Mutating a nanobody against ribosomal protein uL24

The target was large ribosomal subunit protein uL24 from a Marinimicrobia bacterium.

Target sequence: MNKIKREDTVMVLAGSYKGESGRVVKIIKEKNRAIVEGINKAKKHIRPTQDNPQGGIIEKELSINLSNLGLMNKGKLVKVGFGIDKDGKRYRINKKNGNKID

Starting nanobody, numbered sequentially along the chain: QVQLVESGGGLVQAGGSLRLSCTASGRTSGIASVAWFRQAPGKERDRVSAINLDYDITWYHDSVKGRFTISRDNAKNTVYLQMNSLKPEDTAVYYCAARVYDPVRPGGFDYYWGQGTQVTVSS

Backbone model:
């Protein structure tokens, strides 16, 4: 069970975007990374072609290592733990106060 | 939405100090973070410093770390950039930018920019 899921709001904990938050739009499990909306943008040169003569420079969100993201719940950073329900199914909890996140 | 106005730029001798202000108006309660950028002639716009307004988490580019300090005054809806030990290389137009929570798209942000203020550091 992953600590961070698609659609979570997260904060970047390290690097050039430290302190910025955003919504997780994609999880890349095989690389332990995520794409966070509006964060870690890179410029990409799109060369002019006959089909797209304008070309130009666009910004695109690059992935961020999951170890550099903190889950936000109710506007606060939380340390994620896991509880087990009566059916043996794991769910996420806030380790500090024991409240369910999900 | 949100309007940003920079002030405090000017001409200063190398080794001197300036304090820039970024004052926000409009829907200011939705501002999540403020960053300072700078753009020297013929150069790309570079991110210089930023502050998260919920946690007061700050960030500095290595070229300004130890010399620049970002801070805020919520009562005045103002973010400051204190620039000490200024160098000619710091000469640029300085912009503030805000990331503002989108009220209709959860987890989304709108981005707003100020007009810029000129900082010139003479040798």
């Amino acid at each position: 069970m992953n600590k961070i899921k698609r659609e979570d709001t997260v904060m970047v904990l390290a690097g050039s975007y430290k302190g910025e938050s955003g919504r997780v739009v994609k999880i890349i499990k095989e690389k332990n990374r995520a794409i966070v909306e509006g964060i870690n943008k890179a410029k990409k040169h799109i060369r002019p072609t006959q089909d797209n003569p304008q070309g130009g420079i666009i910004e695109k969100e690059l992935s961020i290592n999951l170890s550099n993201l903190g889950l936000m719940n109710k506007g606060k950073l939380v340390k994620v733990g896991f509880g087990i329900d009566k059916d043996g199914k794991r769910y996420r909890i806030n380790k500090k106060n024991g409240n369910k996140i999900d | 939405q949100v309007q940003l106005v920079e002030s405090g730029g000017g001409l200063v001798q190398a080794g001197g100090s300036l304090r820039l202000s970024c004052t926000a108006s409009g829907r200011t309660s939705g501002i999540a973070s403020v960053a300072w950028f700078r753009q020297a002639p013929g150069k790309e716009r570079d991110r210089v410093s930023a502050i998260n307004l919920d946690y007061d988490i700050t960030w500095y580019h290595d070229s300004v770390k130890g010399r620049f300090t970002i801070s805020r005054d919520n009562a005045k809806n103002t973010v400051y950039l204190q620039m000490n030990s200024l160098k000619p290389e710091d000469t640029a137009v300085y912009y503030c930018a805000a990331r503002v929570y989108d009220p209709v798209r959860p987890g989304g942000f709108d981005y707003y920019w100020g007009q810029g203020t000129q900082v010139t550091v003479s040798s």

All structures were computer models, and the effects on binding were predicted from their interfaces rather than measured.

The first candidate changed the binder's Tyr55 to Ile in CDR2 and Arg105 to Ile in CDR3. With both mutations in place, predicted binding was weaker than for the starting sequence, which remained the working design. They traded an aromatic ring and a positive charge for branched hydrocarbon side chains. Neither sequence could be placed reliably on the target, so no contact explained the loss.

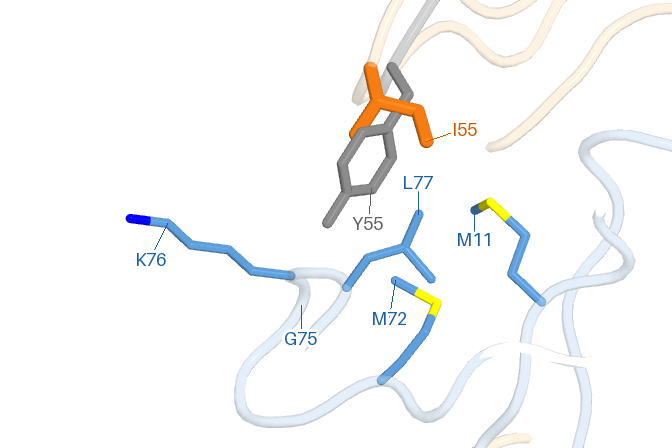
Tyr55 to Ile near the target's Met11, Met72 and Leu77, with the old side chain in gray, the new one in orange and target residues in blue. Dashes in these pictures mark polar contacts in a single prediction; the description keeps to bonds found in a majority of the models.

Changing Tyr55 to Phe on its own also gave poorer predicted binding. This mutation kept the ring and removed only the hydroxyl, which hinted that the polar tip was useful. The placement was still too uncertain to identify a partner for it.

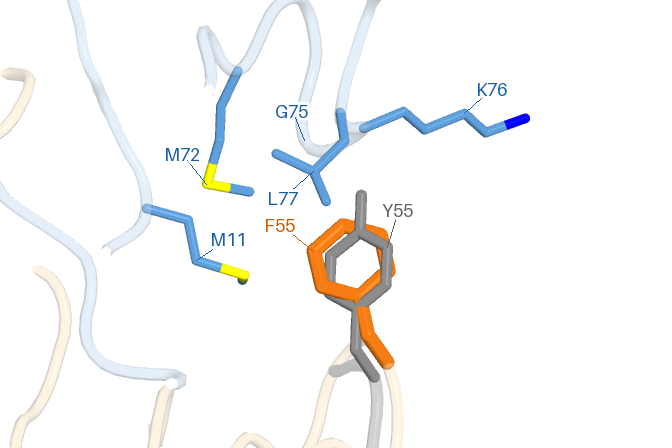
Tyr55 to Phe, with the target's Met11, Met72 and Leu77.

Given Trp59 to Thr in CDR2, the binder was expected to bind worse. Threonine offers far less surface than tryptophan's double ring, but with neither version docked convincingly, the cost of that shrinkage could only be guessed.

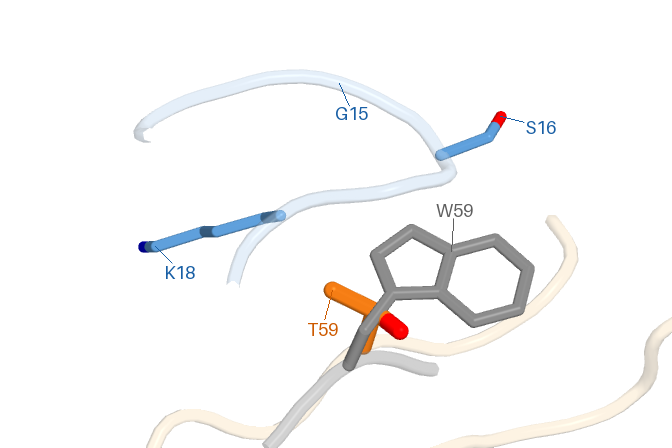
Trp59 to Thr, with the target's Gly15, Ser16 and Lys18.

Arg99 to His, in CDR3, seemed to diminish predicted affinity. Histidine is shorter than arginine and mostly uncharged at neutral pH, so either reach or charge may have been missed. The models settled on no dependable arrangement that could distinguish the two.

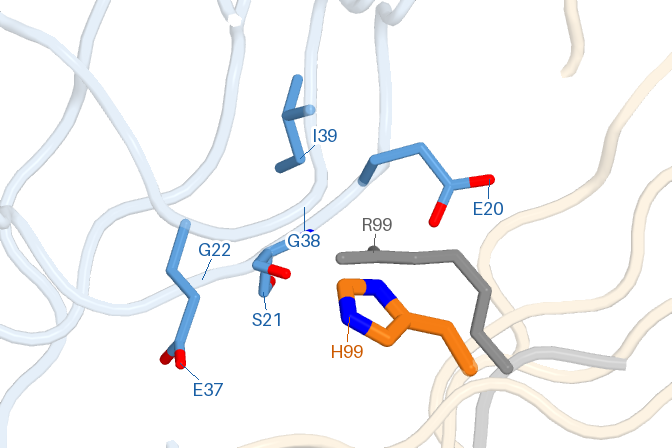
Arg99 to His, with the target's Glu20, Ser21 and Glu37.

With Tyr55 to Asp and Ile57 to Gln together in CDR2, computed binding was weaker than for the working design. The pair replaced largely nonpolar surface with polar groups, which are costly to bury without partners. The binding geometry remained unresolved, and neither mutation could be blamed individually.

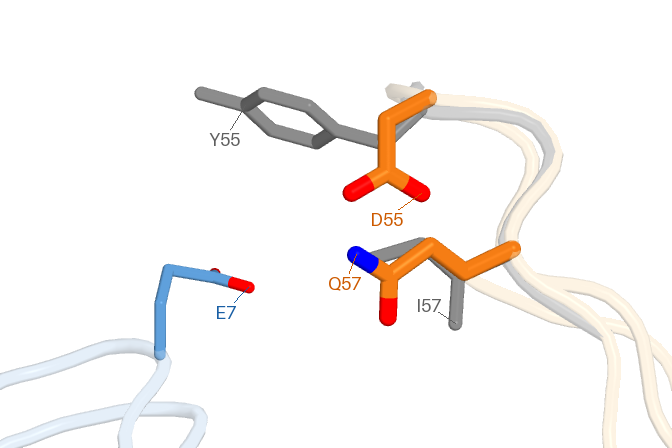
Tyr55 to Asp and Ile57 to Gln, with the old binder laid onto the new pose and the target's Glu7 drawn.

Modelling Phe109 to His in CDR3 suggested poorer binding. A hydrophobic ring had become a smaller, more polar one, though again there were no trustworthy contacts to account for the result. The working design was still the starting sequence.

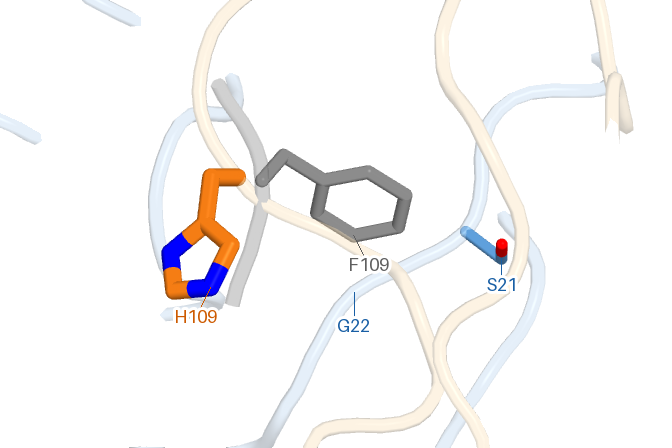
Phe109 to His, with the target's Ser21 and Gly22.

Given Gly108 to Ser in CDR3, the binder was predicted to bind better. It now took up a credible position on the target, with the new hydroxyl hydrogen bonding to Glu37 in a target loop. Serine suits a carboxylate partner, and it is also less flexible than glycine, so it may have steadied CDR3 as well. This candidate became the working design.

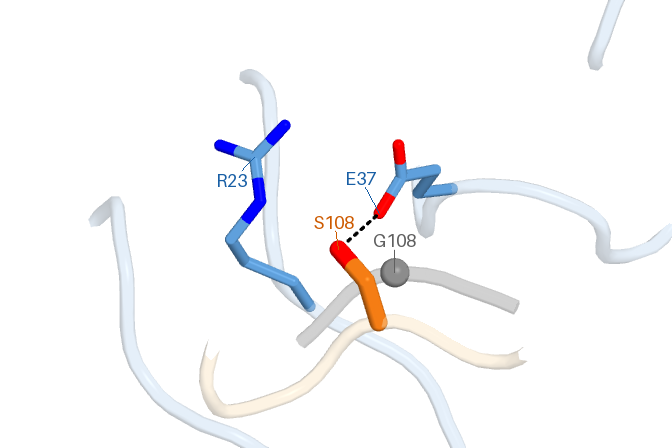
Gly108 to Ser, with the target's Arg23 and Glu37.

Ser33 to Asp, in CDR1, appeared to cut predicted affinity sharply. In the working design, Ser33 hydrogen bonded to Glu20 on a target strand, whereas the mutant could no longer be placed with confidence. Aspartate would have set one negative charge against another while removing the hydrogen bond donor, a likely reason for so large a loss.

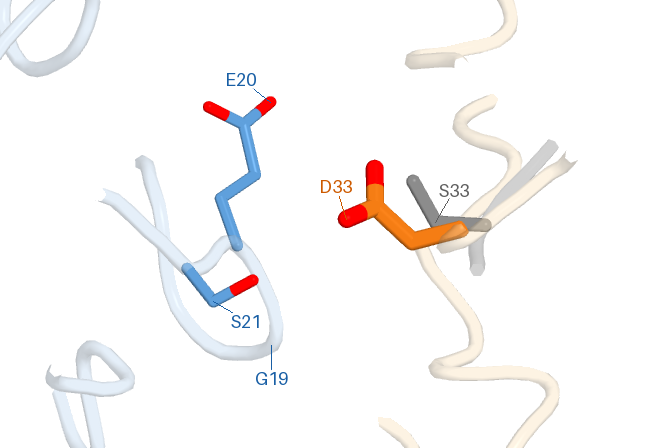
Ser33 to Asp, with the target's Gly19, Glu20 and Ser21.

With Trp59 to Tyr in place, modelled binding was far weaker than for the working design. The binder's Trp59 had rested against the target's Ser16 and hydrogen bonded to its backbone. With tyrosine, the complex lost its defined arrangement. Since threonine had also fared worse here, the position probably depended on the indole's particular combination of a broad face and a well-placed NH.

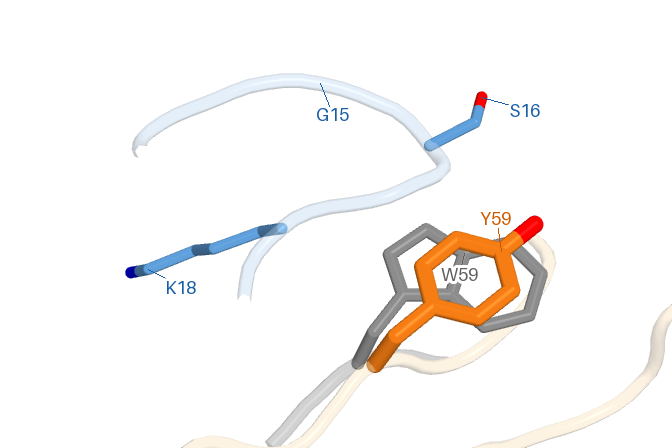
Trp59 to Tyr, with the target's Gly15, Ser16 and Lys18.

Evaluating Thr58 to Asp in CDR2 pointed to much poorer predicted binding. Thr58 had only grazed the target's Lys18, yet the mutant had no reliable docking position. So slight a contact did not explain the drop. Aspartate may have disturbed the binder's own structure between Ile57 and Trp59, and any attraction to the lysine evidently did not compensate.

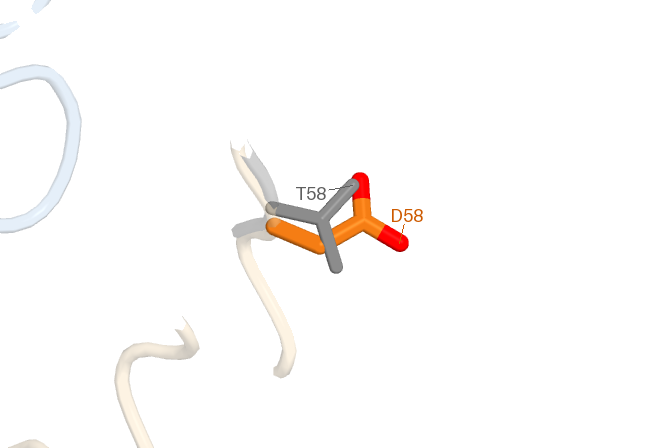
Thr58 to Asp, with no target residue close enough to be drawn.

Given Tyr101 to Trp and Tyr111 to Gly, both in CDR3, the binder was expected to bind better. Tyr101 had made no consistent contact, but tryptophan lay against Thr9 and Met72 on the target's strands. Tyr111 had hydrogen bonded to the backbone of the target's Gly38, and glycine gave that up without replacing it. Elsewhere, the binder's Trp59 gained contact with the target's Lys18.

A large aromatic face suits methionine and the methyl group of threonine, so the added packing was a plausible source of the gain. Neither mutation was tried alone, however, and removing Tyr111 could also have let the loop settle differently. Both were carried into the working design alongside Ser108.

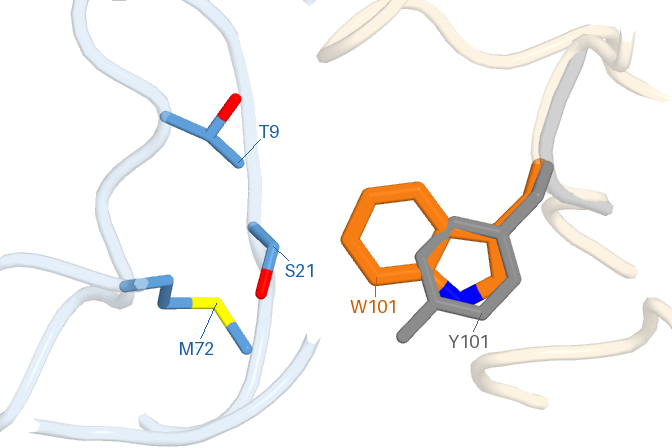
Tyr101 to Trp, with the target's Thr9, Ser21 and Met72.

Arg99 to Leu seemed to reduce computed affinity severely. The binder's arginine had formed a salt bridge with the target's Glu20 and a hydrogen bond to the backbone of Ser21. Leucine can do neither, and the mutant had no convincing placement. Together with the earlier histidine result, this suggested that the position needed a long, positively charged hydrogen bond donor.

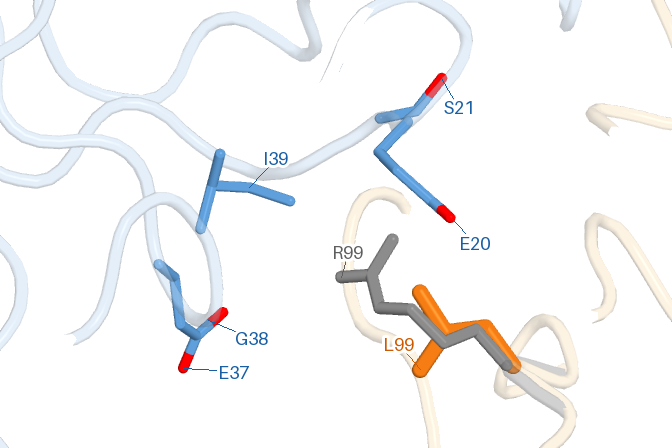
Arg99 to Leu, with the variant laid onto the earlier design's pose and the target's Glu20, Ser21 and Glu37 drawn.

With Arg105 to Pro in place, predicted binding was far weaker than for the working design. Arg105 had only brushed the target's Glu37, too little to explain why the whole placement became uncertain. Proline restricts the backbone, and here it sat directly before the binder's Pro106, so it may have distorted CDR3. Losing a positive charge near an acidic residue could also have mattered, as it might have in the earlier pair containing Ile105.

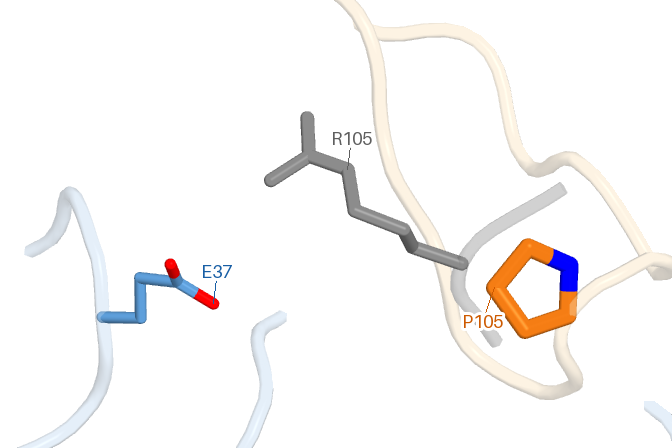
Arg105 to Pro, with the target's Glu37.

Modelling Ser33 to Asn together with Ile57 to Asp suggested much poorer binding. Before the mutations, Ser33 hydrogen bonded to the target's Glu20 and Ile57 lay against Lys18 and Gly19. Afterwards, no dependable complex emerged. Asparagine may have been too bulky for the serine's place, and aspartate would have put a charge where a nonpolar side chain had covered the target. Either could have caused the loss.

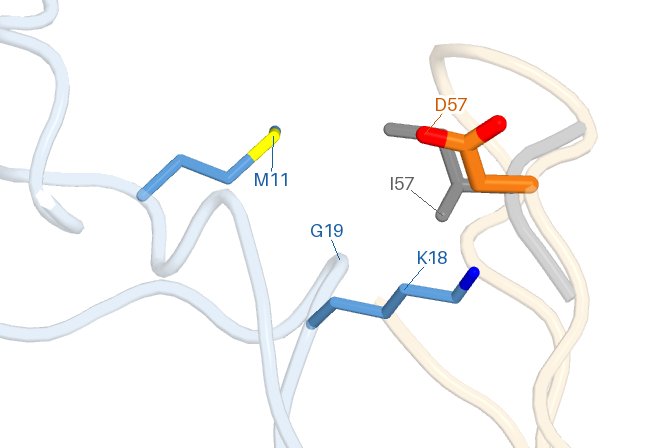
Ile57 to Asp, with the variant laid onto the earlier design's pose and the target's Met11, Lys18 and Gly19 drawn.

Given Phe109 to Leu, the binder was predicted to bind better. Phenylalanine had touched the target's Ser21 and Gly22, while leucine touched only Ser21, so the contacts alone did not explain the gain. A smaller, more adaptable hydrophobic side chain may have fitted more comfortably against this strand. Reduced size was unlikely to be the whole reason, since the more polar histidine had fared worse, albeit in the starting sequence. Leu109 joined the working design.

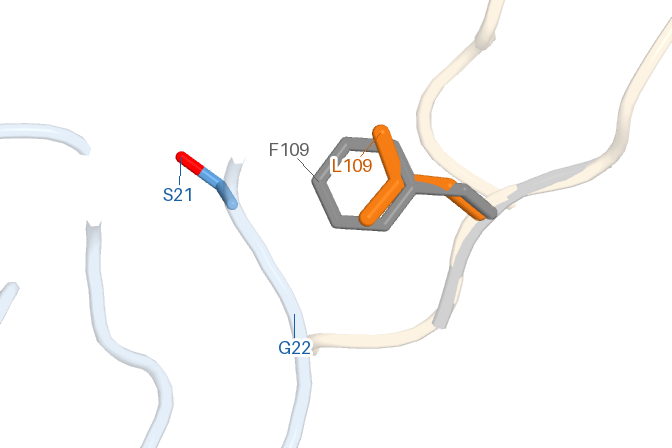
Phe109 to Leu, with the target's Ser21 and Gly22.

Ser33 to Thr, combined with Thr58 to Arg, seemed to leave predicted affinity intact. Threonine kept the hydrogen bond to the target's Glu20 and added some packing against it, while Arg58 was as marginal to Lys18 as Thr58 had been. The binder's Ser108 and the backbone of Pro106 also gained hydrogen bonds to the target's Arg23. These additions brought no clear benefit and the pair was not kept, but the result fitted a preference for a small hydroxyl side chain at position 33.

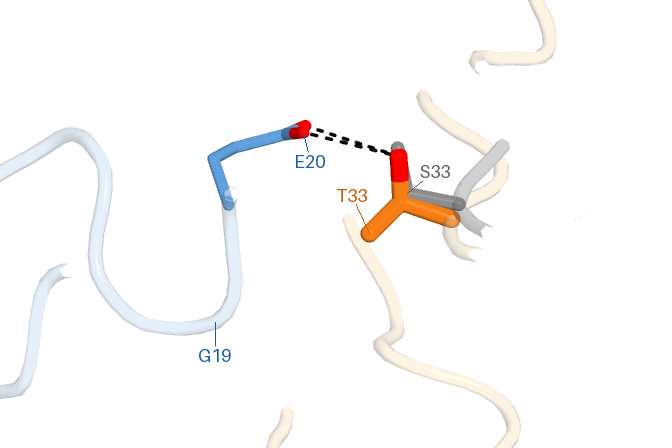
Ser33 to Thr, with the target's Gly19 and Glu20.

With Gly30 to Ser in CDR1 and Thr58 to Arg in CDR2, computed binding was about the same as for the working design. Position 30 made no lasting contact with either side chain, and position 58 again only skimmed the target's Lys18. Both lay outside the main contact area, which probably explained the tolerance, although the aspartate result showed that position 58 would not accept everything. Neither mutation was retained.

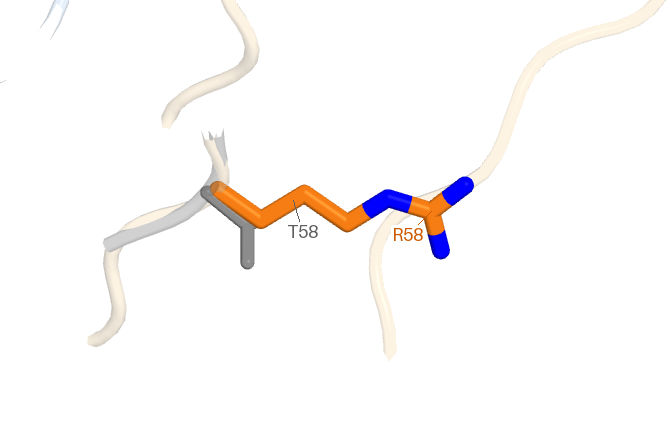
Thr58 to Arg, with no target residue near enough to be shown.

The best design overall was therefore the candidate that introduced Phe109 to Leu, which also carried Gly108 to Ser, Tyr101 to Trp and Tyr111 to Gly. All of these lay in CDR3. Its predicted binding was far better than that of the starting nanobody, though confidence in the modelled interface was only moderate.

Final sequence: QVQLVESGGGLVQAGGSLRLSCTASGRTSGIASVAWFRQAPGKERDRVSAINLDYDITWYHDSVKGRFTISRDNAKNTVYLQMNSLKPEDTAVYYCAARVWDPVRPGSLDGYWGQGTQVTVSS

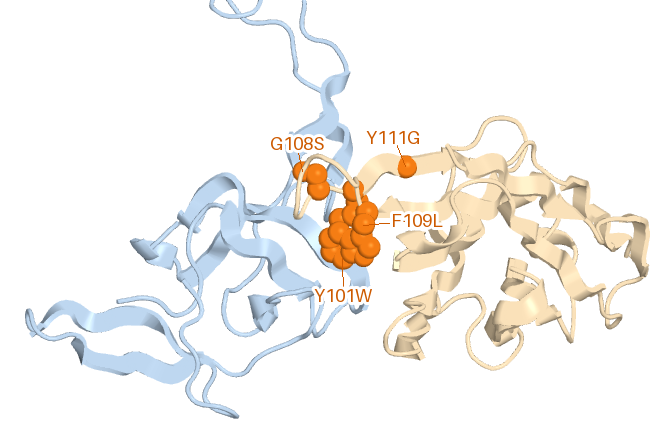
The whole final complex, with the target in pale blue, the binder in pale orange and the side chains that differ from the start as orange spheres.

The predictions favored a binder that surrounded the target's Glu20 with hydrogen bond donors and positive charge. That meant a small hydroxyl side chain at binder position 33 and arginine at 99, with framework Arg47 also forming a salt bridge to Glu20. Along the neighboring stretch of target, they favored Trp59 against Ser16, a nonpolar Ile57 over Lys18 and Gly19, and leucine at 109 against Ser21. Arg47 also met the target's Ser16 and Tyr17, Asn52 hydrogen bonded to the backbone of Gly19, and framework Glu44 rested on Lys43, but those three binder positions were never varied.

The target's more hydrophobic surface appeared to suit large aromatics. Trp101, introduced together with Gly111, covered Thr9, Ser21 and Met72. Tyr55 lay on Met11 and Leu77 and hydrogen bonded to the Leu77 backbone, consistent with the poorer result for phenylalanine. Serine was preferred to glycine at 108, although its bond to Glu37 was not among the final contacts and its value may have lain in shaping the loop.

The predictions argued against aspartate at binder positions 33 and 58, proline at 105, histidine or leucine at 99, histidine at 109, and smaller replacements for Trp59. Polar residues at 57 were also disfavored, though only in paired mutations. Extra contacts alone did not guarantee better predicted binding, and the largest losses came from disturbing the partners of Glu20, the stretch from Ile57 to Trp59, or Arg105 in CDR3.